Fitting a nanobody to the surface of HxsD

The surface that this nanobody covers on HxsD, a His-Xaa-Ser system protein from Rhizobium, is built from helices, strands and loops, and it mixes aliphatic and aromatic side chains with charged ones. All structures and binding effects described here come from computer prediction, and none from experiment.

The target sequence is MNKTTETEIRFDHSFLIQSLVMPLAAGTYRLTVDEERIEELSFAAYRILAAHLEIPSIETPSLKRQHLQVTRAEIDAALLKDQQAARSPAGEDHPSRERSSS

The starting nanobody, 121 residues long, is QVQLVESGGGLVQAGGSLRLSCAASGYTFGILDMGWFRQAPGKEREGVAAMFILIGIPLYADSVKGRFTISRDKGKNTVYLQMDSLKPEDTATYYCAAVWVDEYGEEEEQWGQGTQVTVSS

Predicted starting complex, target first:
Amino acid sequence: MNKTTETEIRFDHSFLIQSLVMPLAAGTYRLTVDEERIEELSFAAYRILAAHLEIPSIETPSLKRQHLQVTRAEIDAALLKDQQAARSPAGEDHPSRERSSS
Amino acid sequence: QVQLVESGGGLVQAGGSLRLSCAASGYTFGILDMGWFRQAPGKEREGVAAMFILIGIPLYADSVKGRFTISRDKGKNTVYLQMDSLKPEDTATYYCAAVWVDEYGEEEEQWGQGTQVTVSS
């Protein structure tokens, strides 16, 4: 029996999902993750689980919303890239060498 | 190289509780998943619970839903498994495992050495 879990994910920069040719805008997006019944839990199966990203972002008014089918691996890659582009000062503390830059 | 350190196993009576923890150290920047698997003697290893770290969604095996809760510590690469209403069939070696992306962009899988949970009747 399939289950779904809904969450919200935040992108601070424009991002690209491999199934698209155009970047999506920064913002908060609704993501629904399909939980398939798997005889054994495995990390490989987790990375290919289907998910649906609602576009455009929650902040963008739109009468037309699409649900883009993605994999968990695609979302993770995009989130990692977004975090690297953001350079989080709270998470990367270099106190003796920190300067104002971005 | 990610390193995983498990703790919290032990002996408990049926109906009791235990809390396992797993702390990741080393190159932890790209941790994607952390979770728990278990193996009882004479049985195949099975998944128990996993946390999708970046999107924050937990996943549970049906046999533990409602009794076990996986959680993570914000700002650290540490996950916890709260095990309530323990049954003798939960007796197993519990392994922490993680998937992470190394500095070259390759996905890697790492396992802890395991911690014993024994539930007596």
């Amino acid at each position: 029996m399939n289950k779904t879990t809904e969450t919200e994910i935040r992108f601070d920069h424009s991002f690209l999902i491999q199934s698209l040719v155009m970047p999506l805008a920064a913002g908060t997006y609704r993501l629904t993750v399909d939980e398939e019944r798997i005889e054994e839990l495995s990390f490989a199966a987790y990375r290919i689980l289907a998910a649906h990203l609602e576009i455009p972002s929650i902040e963008t008014p739109s009468l037309k919303r699409q649900h883009l089918q993605v994999t968990r691996a695609e979302i993770d890659a995009a989130l990692l890239k977004d975090q690297q582009a953001a350079r989080s000062p709270a998470g990367e503390d270099h106190p003796s060498r920190e300067r104002s830059s971005s | 190289q990610v390193q995983l350190v498990e703790s919290g196993g032990g002996l408990v009576q049926a109906g009791g509780s235990l809390r396992l923890s797993c702390a990741a150290s080393g190159y932890t920047f790209g941790i994607l998943d952390m979770g728990w698997f278990r193996q009882a003697p004479g049985k195949e290893r099975e998944g128990v619970a996993a946390m999708f770290i970046l999107i924050g969604i937990p996943l549970y095996a049906d046999s533990v839903k409602g009794r076990f809760t996986i959680s993570r510590d914000k700002g650290k690469n540490t996950v916890y498994l709260q095990m309530d209403s323990l049954k003798p069939e939960d007796t197993a070696t519990y392994y922490c495992a993680a998937v992470w992306v190394d500095e070259y962009g390759e996905e890697e899988e790492q396992w802890g050495q395991g911690t014993q949970v024994t539930v007596s009747s």

Residues are numbered consecutively along each chain, without an antibody numbering scheme. At the outset, the nanobody's CDR2 loop lies across the target's strands and reaches its helical residues D76, L79 and L80. CDR1 meets the same helix at R72, D76 and Q84, while CDR3 faces target F43 and R47. Every substitution is in the nanobody, and each variant is compared with the parent sequence, meaning the best design up to that point.

The first variant is L32->F + L54->I. In CDR1, L32 rests against target D76, and in CDR2, L54 lies on target D76, L79 and L80. Predicted affinity decreases sharply. The model cannot place this variant reliably, so there are no new contacts to interpret. A ring and a branch near the backbone may together fit the helix poorly.

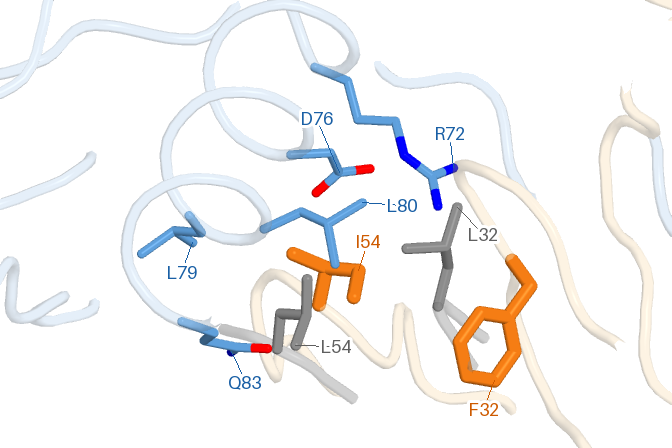
L54->I and L32->F near target R72, D76, L79 and L80, with old side chains in gray, new ones in orange and target residues in blue. The close-ups each come from a single predicted structure, whose polar contacts are dashed; only those that persist from model to model count as bonds in the text.

L32->H + I55->W changes the same CDR1 leucine along with a CDR2 isoleucine that touches I9 and L31 on the target's strands. Predicted binding is much weaker, and no dependable complex emerges. Both replacements are rigid rings, which may be hard to accommodate where aliphatic chains sat.

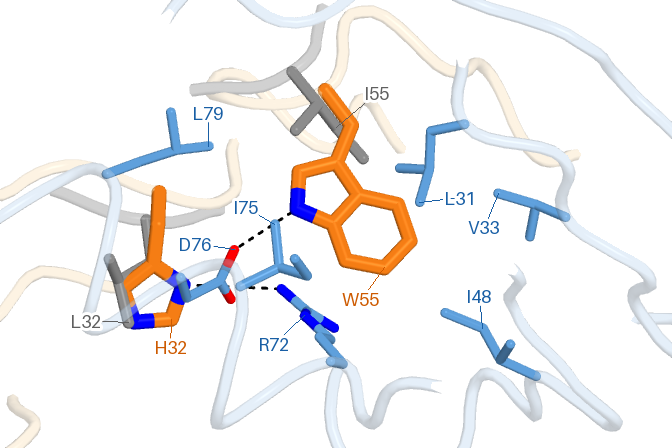
I55->W and L32->H beside target L31, V33, R72 and D76.

In F52->E + E109->Y, the CDR2 phenylalanine sits among target Y46, L49 and R72, whereas E109 in CDR3 only grazes target F43. The result is a large decrease in predicted affinity, with an uncertain binding geometry. Glutamate could in principle pair with R72, but exchanging a central ring for a charge probably sacrifices too much nonpolar contact.

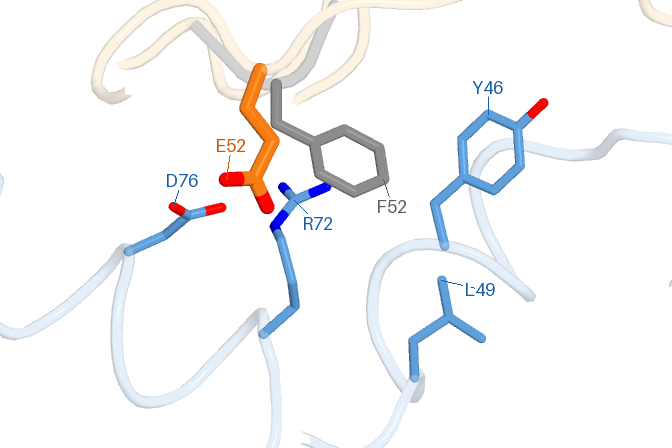
F52->E, overlaid on the parent's pose, with target Y46, L49, R72 and D76.

Next comes D33->E + L54->V + E109->Y. D33 in CDR1 touches target F43 and forms a salt bridge with R72, close to the like charge of D76. L54 covers the helix, and E109 is peripheral. Predicted binding is far weaker, and the nanobody finds no convincing position. A longer acid and a shorter hydrophobe could each disturb the fit, but their effects cannot be separated.

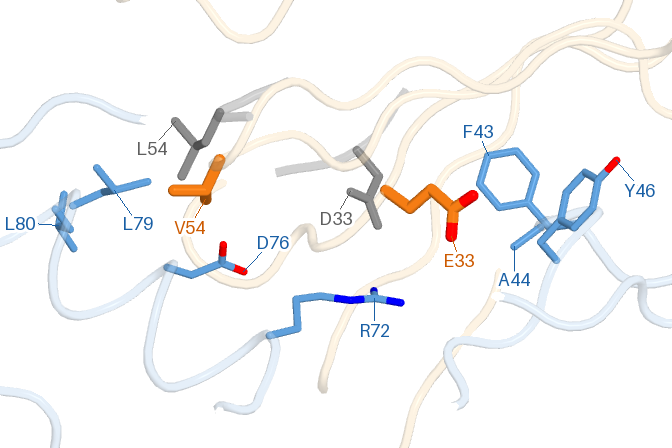
D33->E and L54->V near target F43, R72, D76, L79 and L80.

F52->E + L54->H + V99->E alters the two CDR2 residues that meet the target helix and a CDR3 valine that leans on target F43. Predicted affinity falls steeply, again without a trustworthy structure. All these replacements are more polar than the originals, and burying polar groups is costly unless they find partners.

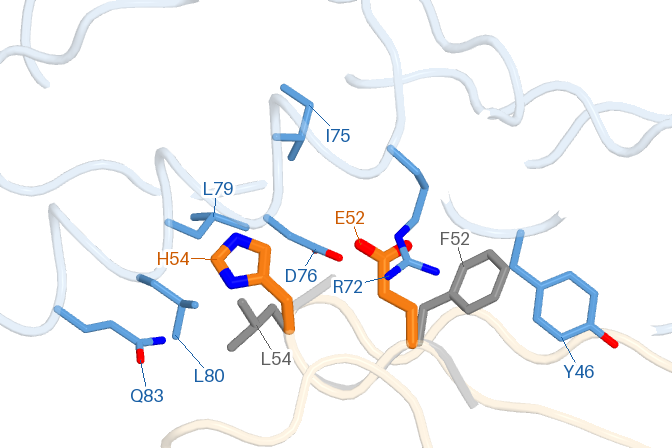
L54->H and F52->E, overlaid on the parent's pose, with target Y46, R72, D76, L79 and L80.

The variant I57->H + V99->W + E107->D spans both sides of the site. I57 in CDR2 covers target T5, T7 and V33, V99 touches F43, and E107 in CDR3 forms a salt bridge with R47. Predicted binding is much weaker, and the placement is unresolved. The new rings may crowd the surface, and aspartate may be too short to reach R47.

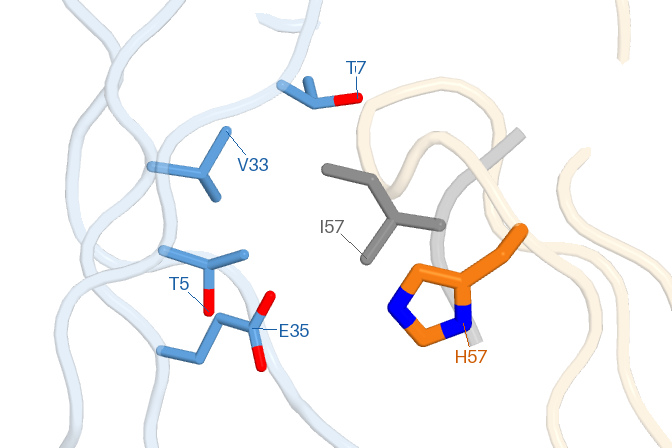
I57->H beside target T5, T7, V33 and E35.

F29->Y + F52->W + L59->F involves a CDR1 contact with target Q84, the central ring near Y46, L49 and R72, and a CDR2 leucine lying on E35 and Y46. Predicted affinity increases greatly, and this variant becomes the parent sequence. W52 contacts target V33, R72, I75 and D76, and it hydrogen-bonds to D76. Y29 reaches L80 and hydrogen-bonds to Q84, while F59 keeps the leucine's partners. The backbone of nanobody L32 gains a hydrogen bond to R72, although I55 loses touch with L31. Tryptophan plausibly suits this mixed site because it offers both a broad nonpolar face and an NH donor, but the gain belongs to the substitutions as a set.

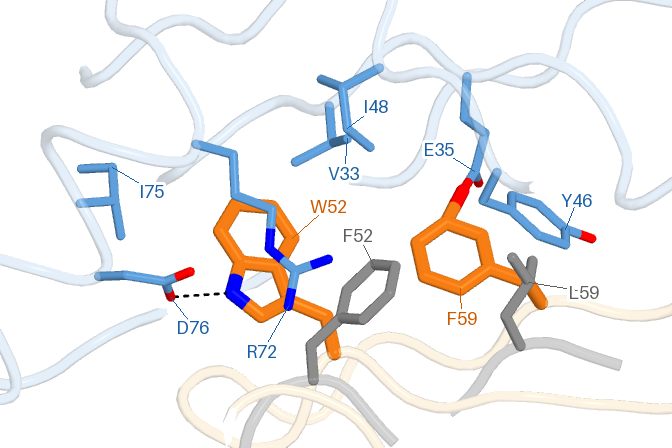
F52->W and L59->F among target V33, E35, Y46, R72, I75 and D76.

In M34->F + L54->F, the CDR1 methionine has only a glancing contact with target F43, and L54 lies on D76, L79 and L80. Predicted binding is weaker. Both phenylalanines keep the old partners, and contacts even appear elsewhere, from D33 to target R47 and from I55 to T7 and L31. These contacts do not explain the decrease.

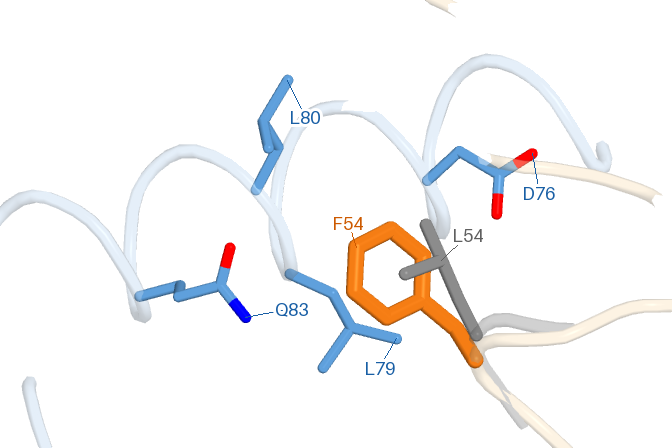
L54->F against target D76, L79, L80 and Q83.

A50->L + E108->Q replaces a CDR2 alanine that scarcely reaches target F43 and a CDR3 glutamate with no lasting target contact. Predicted affinity increases, and both substitutions are carried forward. L50 nestles against target L41, S42, F43 and Y46, while Q108 still has no regular partner. Leucine probably fills a largely hydrophobic space that alanine left open, though removing the charge at 108 may also contribute.

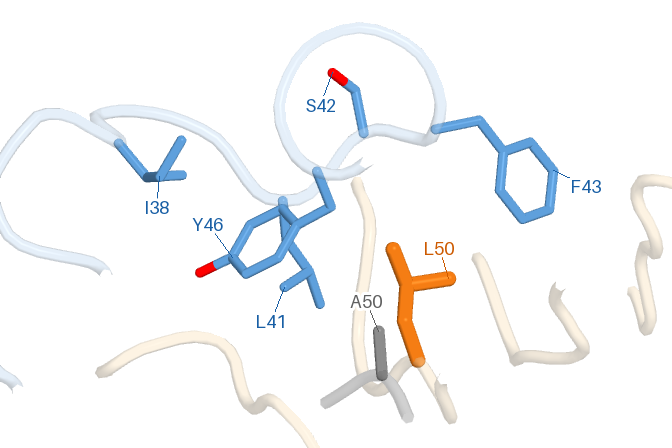
A50->L with target L41, S42, F43 and Y46.

D33->E + A97->L lengthens two side chains that touch target F43, the CDR1 acid paired with R72 and an alanine in CDR3. Here predicted affinity decreases. The nanobody shifts, and E33 keeps the salt bridge, but neither new residue holds on to F43. The bridge from E107 to target R47 also disappears. There may be too little room beside F43 for the added length.

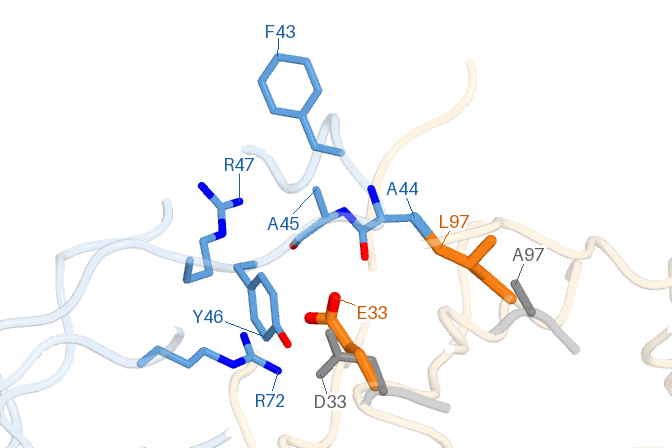
D33->E and A97->L near target F43, Y46, R47 and R72.

L50->F + L54->I + F59->Y lies wholly within CDR2. L50 occupies the patch from target L41 to Y46, L54 covers the helix, and F59 now touches E35, Y46 and L49. Predicted binding is weaker. I54 keeps the leucine's partners, but F50 loses S42 and Y59 loses L49. These modest changes suggest that shape matters even among similar side chains, without identifying a single cause.

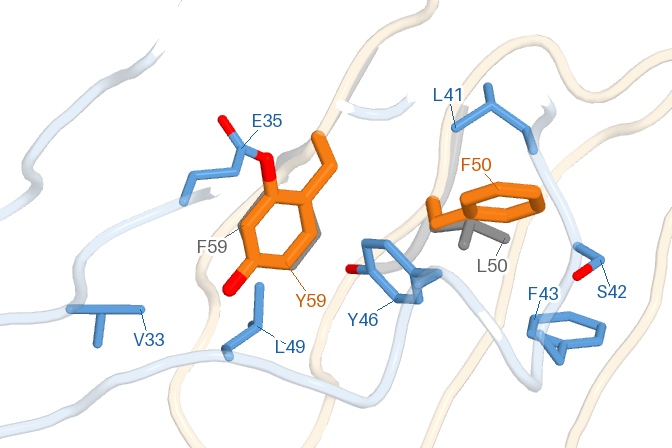
L50->F and F59->Y beside target E35, L41, F43, Y46 and L49.

L50->D + I55->V + F59->I revisits positions 50 and 59 and shortens the isoleucine that touches target I9. Predicted affinity goes down. D50 forms a salt bridge with target R72 but gives up L41 and S42. V55 touches I9 and L31, and I59 retains only E35. The new ion pair apparently does not repay the lost packing.

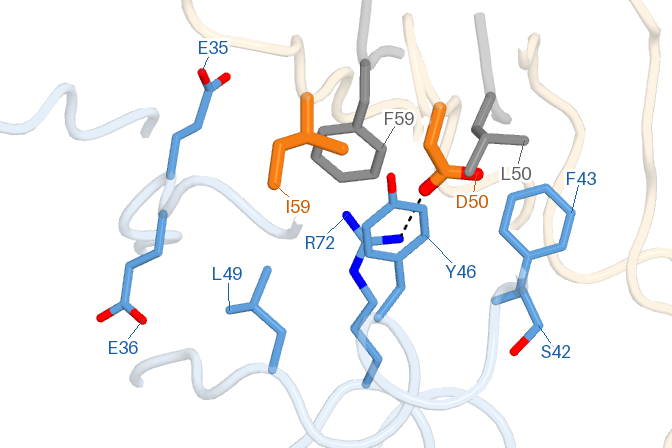
L50->D and F59->I with target E35, F43, Y46, L49 and R72.

In W52->R + F59->L, the tryptophan lies among target L31, V33, R72 and I75 and bonds to D76, while F59 covers E35, Y46 and L49. Predicted binding is far weaker, and the model settles on no reliable arrangement. Arginine might pair with D76, but it would bring a positive charge near R72 and probably cannot replace the ring's nonpolar surface.

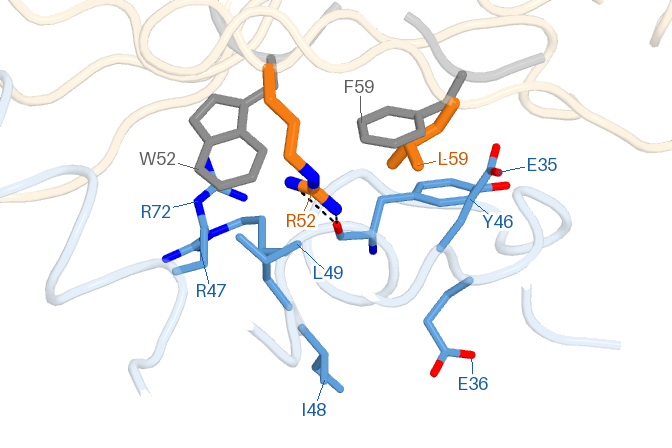
W52->R and F59->L near target E35, Y46, L49 and R72.

Y29->R + F59->L + A97->F changes residues that contact target Q84, the Y46 patch and F43, respectively. Predicted affinity decreases. The nanobody moves, leaving R29 only brushing L80 and Q84, L59 against F43 and Y46, and F97 without a steady partner. Nanobody D62 gains a salt bridge to target R37, but D33 loses F43 and L50 loses L41 and S42. As with leucine earlier, a larger residue at 97 accompanies a shift, which suggests crowding.

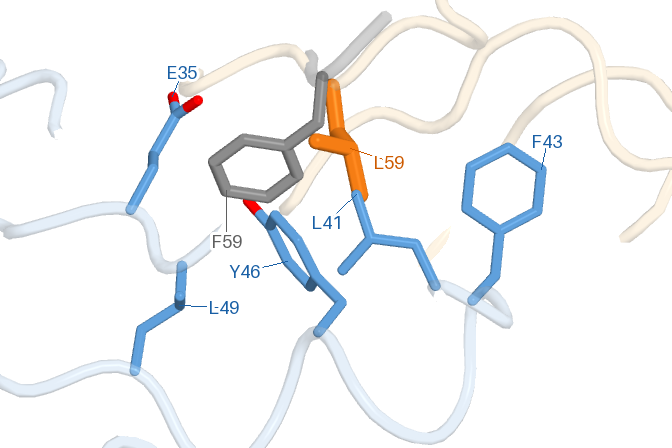
F59->L among target E35, L41, F43, Y46 and L49.

D33->M + L50->V + W52->Q replaces the acid paired with target R72, the leucine beside F43 and Y46, and the tryptophan bonded to D76. A large drop in predicted affinity follows, with no credible docking geometry. Losing the salt bridge while shrinking two central side chains probably removes too much of the interface at once.

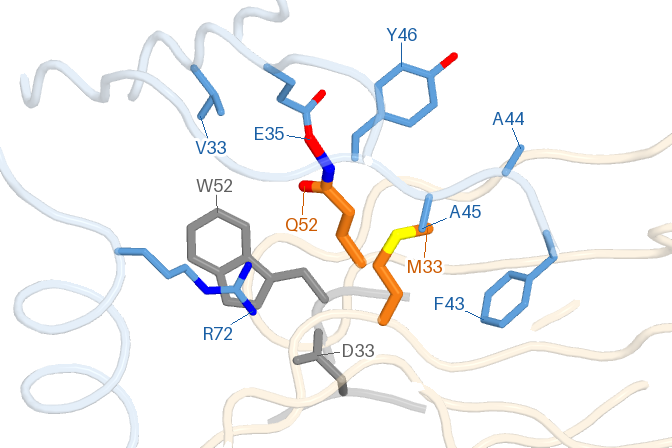
W52->Q and D33->M near target V33, F43, Y46 and R72.

Y29->L + L32->K is confined to CDR1. Y29 touches target Q84, and L32 rests on D76 while its backbone bonds to R72. Predicted affinity is essentially unchanged, so the parent sequence is retained. L29 meets target R87 instead, and K32 forms a salt bridge with D76 but lacks the backbone bond. W52 and F59 pick up L49 and V33, respectively. Gains and losses may cancel, or these positions may simply tolerate flexible chains.

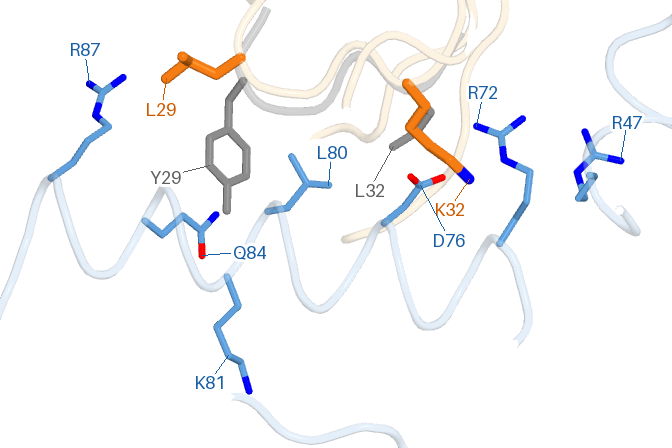
Y29->L and L32->K with target R72, D76, Q84 and R87.

In P58->A + V99->L + E103->R, only V99 has a steady target contact, with F43. The CDR2 proline and the CDR3 glutamate have none. Predicted binding is stronger, and the variant is adopted. L99 reaches both F43 and R47, while A58 and R103 remain without partners. F59 gains target V33, although L50 loses S42 and I57 loses T5. Leucine's extra reach is a plausible benefit, but changes in loop flexibility or overall charge could matter too.

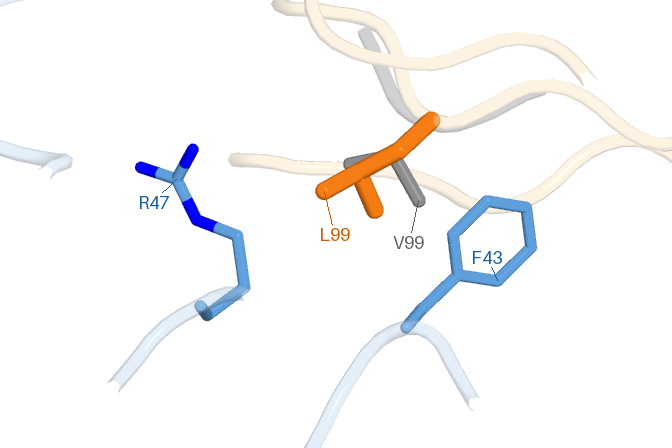
V99->L beside target F43 and R47.

This last variant is the best overall, with a confidently modelled interface and much stronger predicted binding than the starting nanobody. It carries F29->Y + A50->L + F52->W + P58->A + L59->F + V99->L + E103->R + E108->Q.

Its sequence is QVQLVESGGGLVQAGGSLRLSCAASGYTYGILDMGWFRQAPGKEREGVALMWILIGIAFYADSVKGRFTISRDKGKNTVYLQMDSLKPEDTATYYCAALWVDRYGEEQEQWGQGTQVTVSS

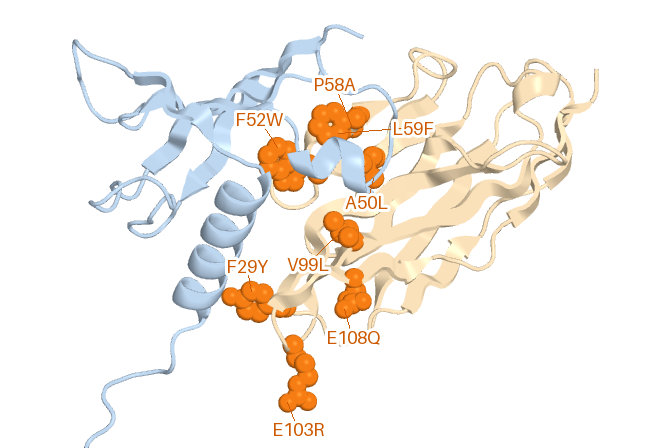
The final complex, with the target in pale blue, the nanobody in pale orange and side chains that differ from the start as orange spheres.

For this target, the predictions favor a hydrophobic CDR2 supported by well-placed polar contacts. Nanobody position 52 suits tryptophan, which lies among target L31, L49, R72 and I75 and hydrogen-bonds to D76. Leucine at 50 covers target L41, F43 and Y46, and phenylalanine at 59 spans V33, E35, Y46 and L49. Leucine at 54 fits the helix at L79 and L80, while isoleucines at 55 and 57 cover the strands. Around target F43, the favored arrangement is framework F37, a small alanine at 97 and leucine at 99. Nanobody D33 and E107 supply the acids for target R72 and R47, and positions 29 and 32 appear to allow more latitude.

The predictions argue against charged or small polar residues at 52, an acid at 50, added bulk at 97, and replacing D33, L54 or F59. Because these substitutions were all made in combination, each preference remains an inference. In the modelled designs, a new salt bridge does not make up for poorer packing at the center of the site.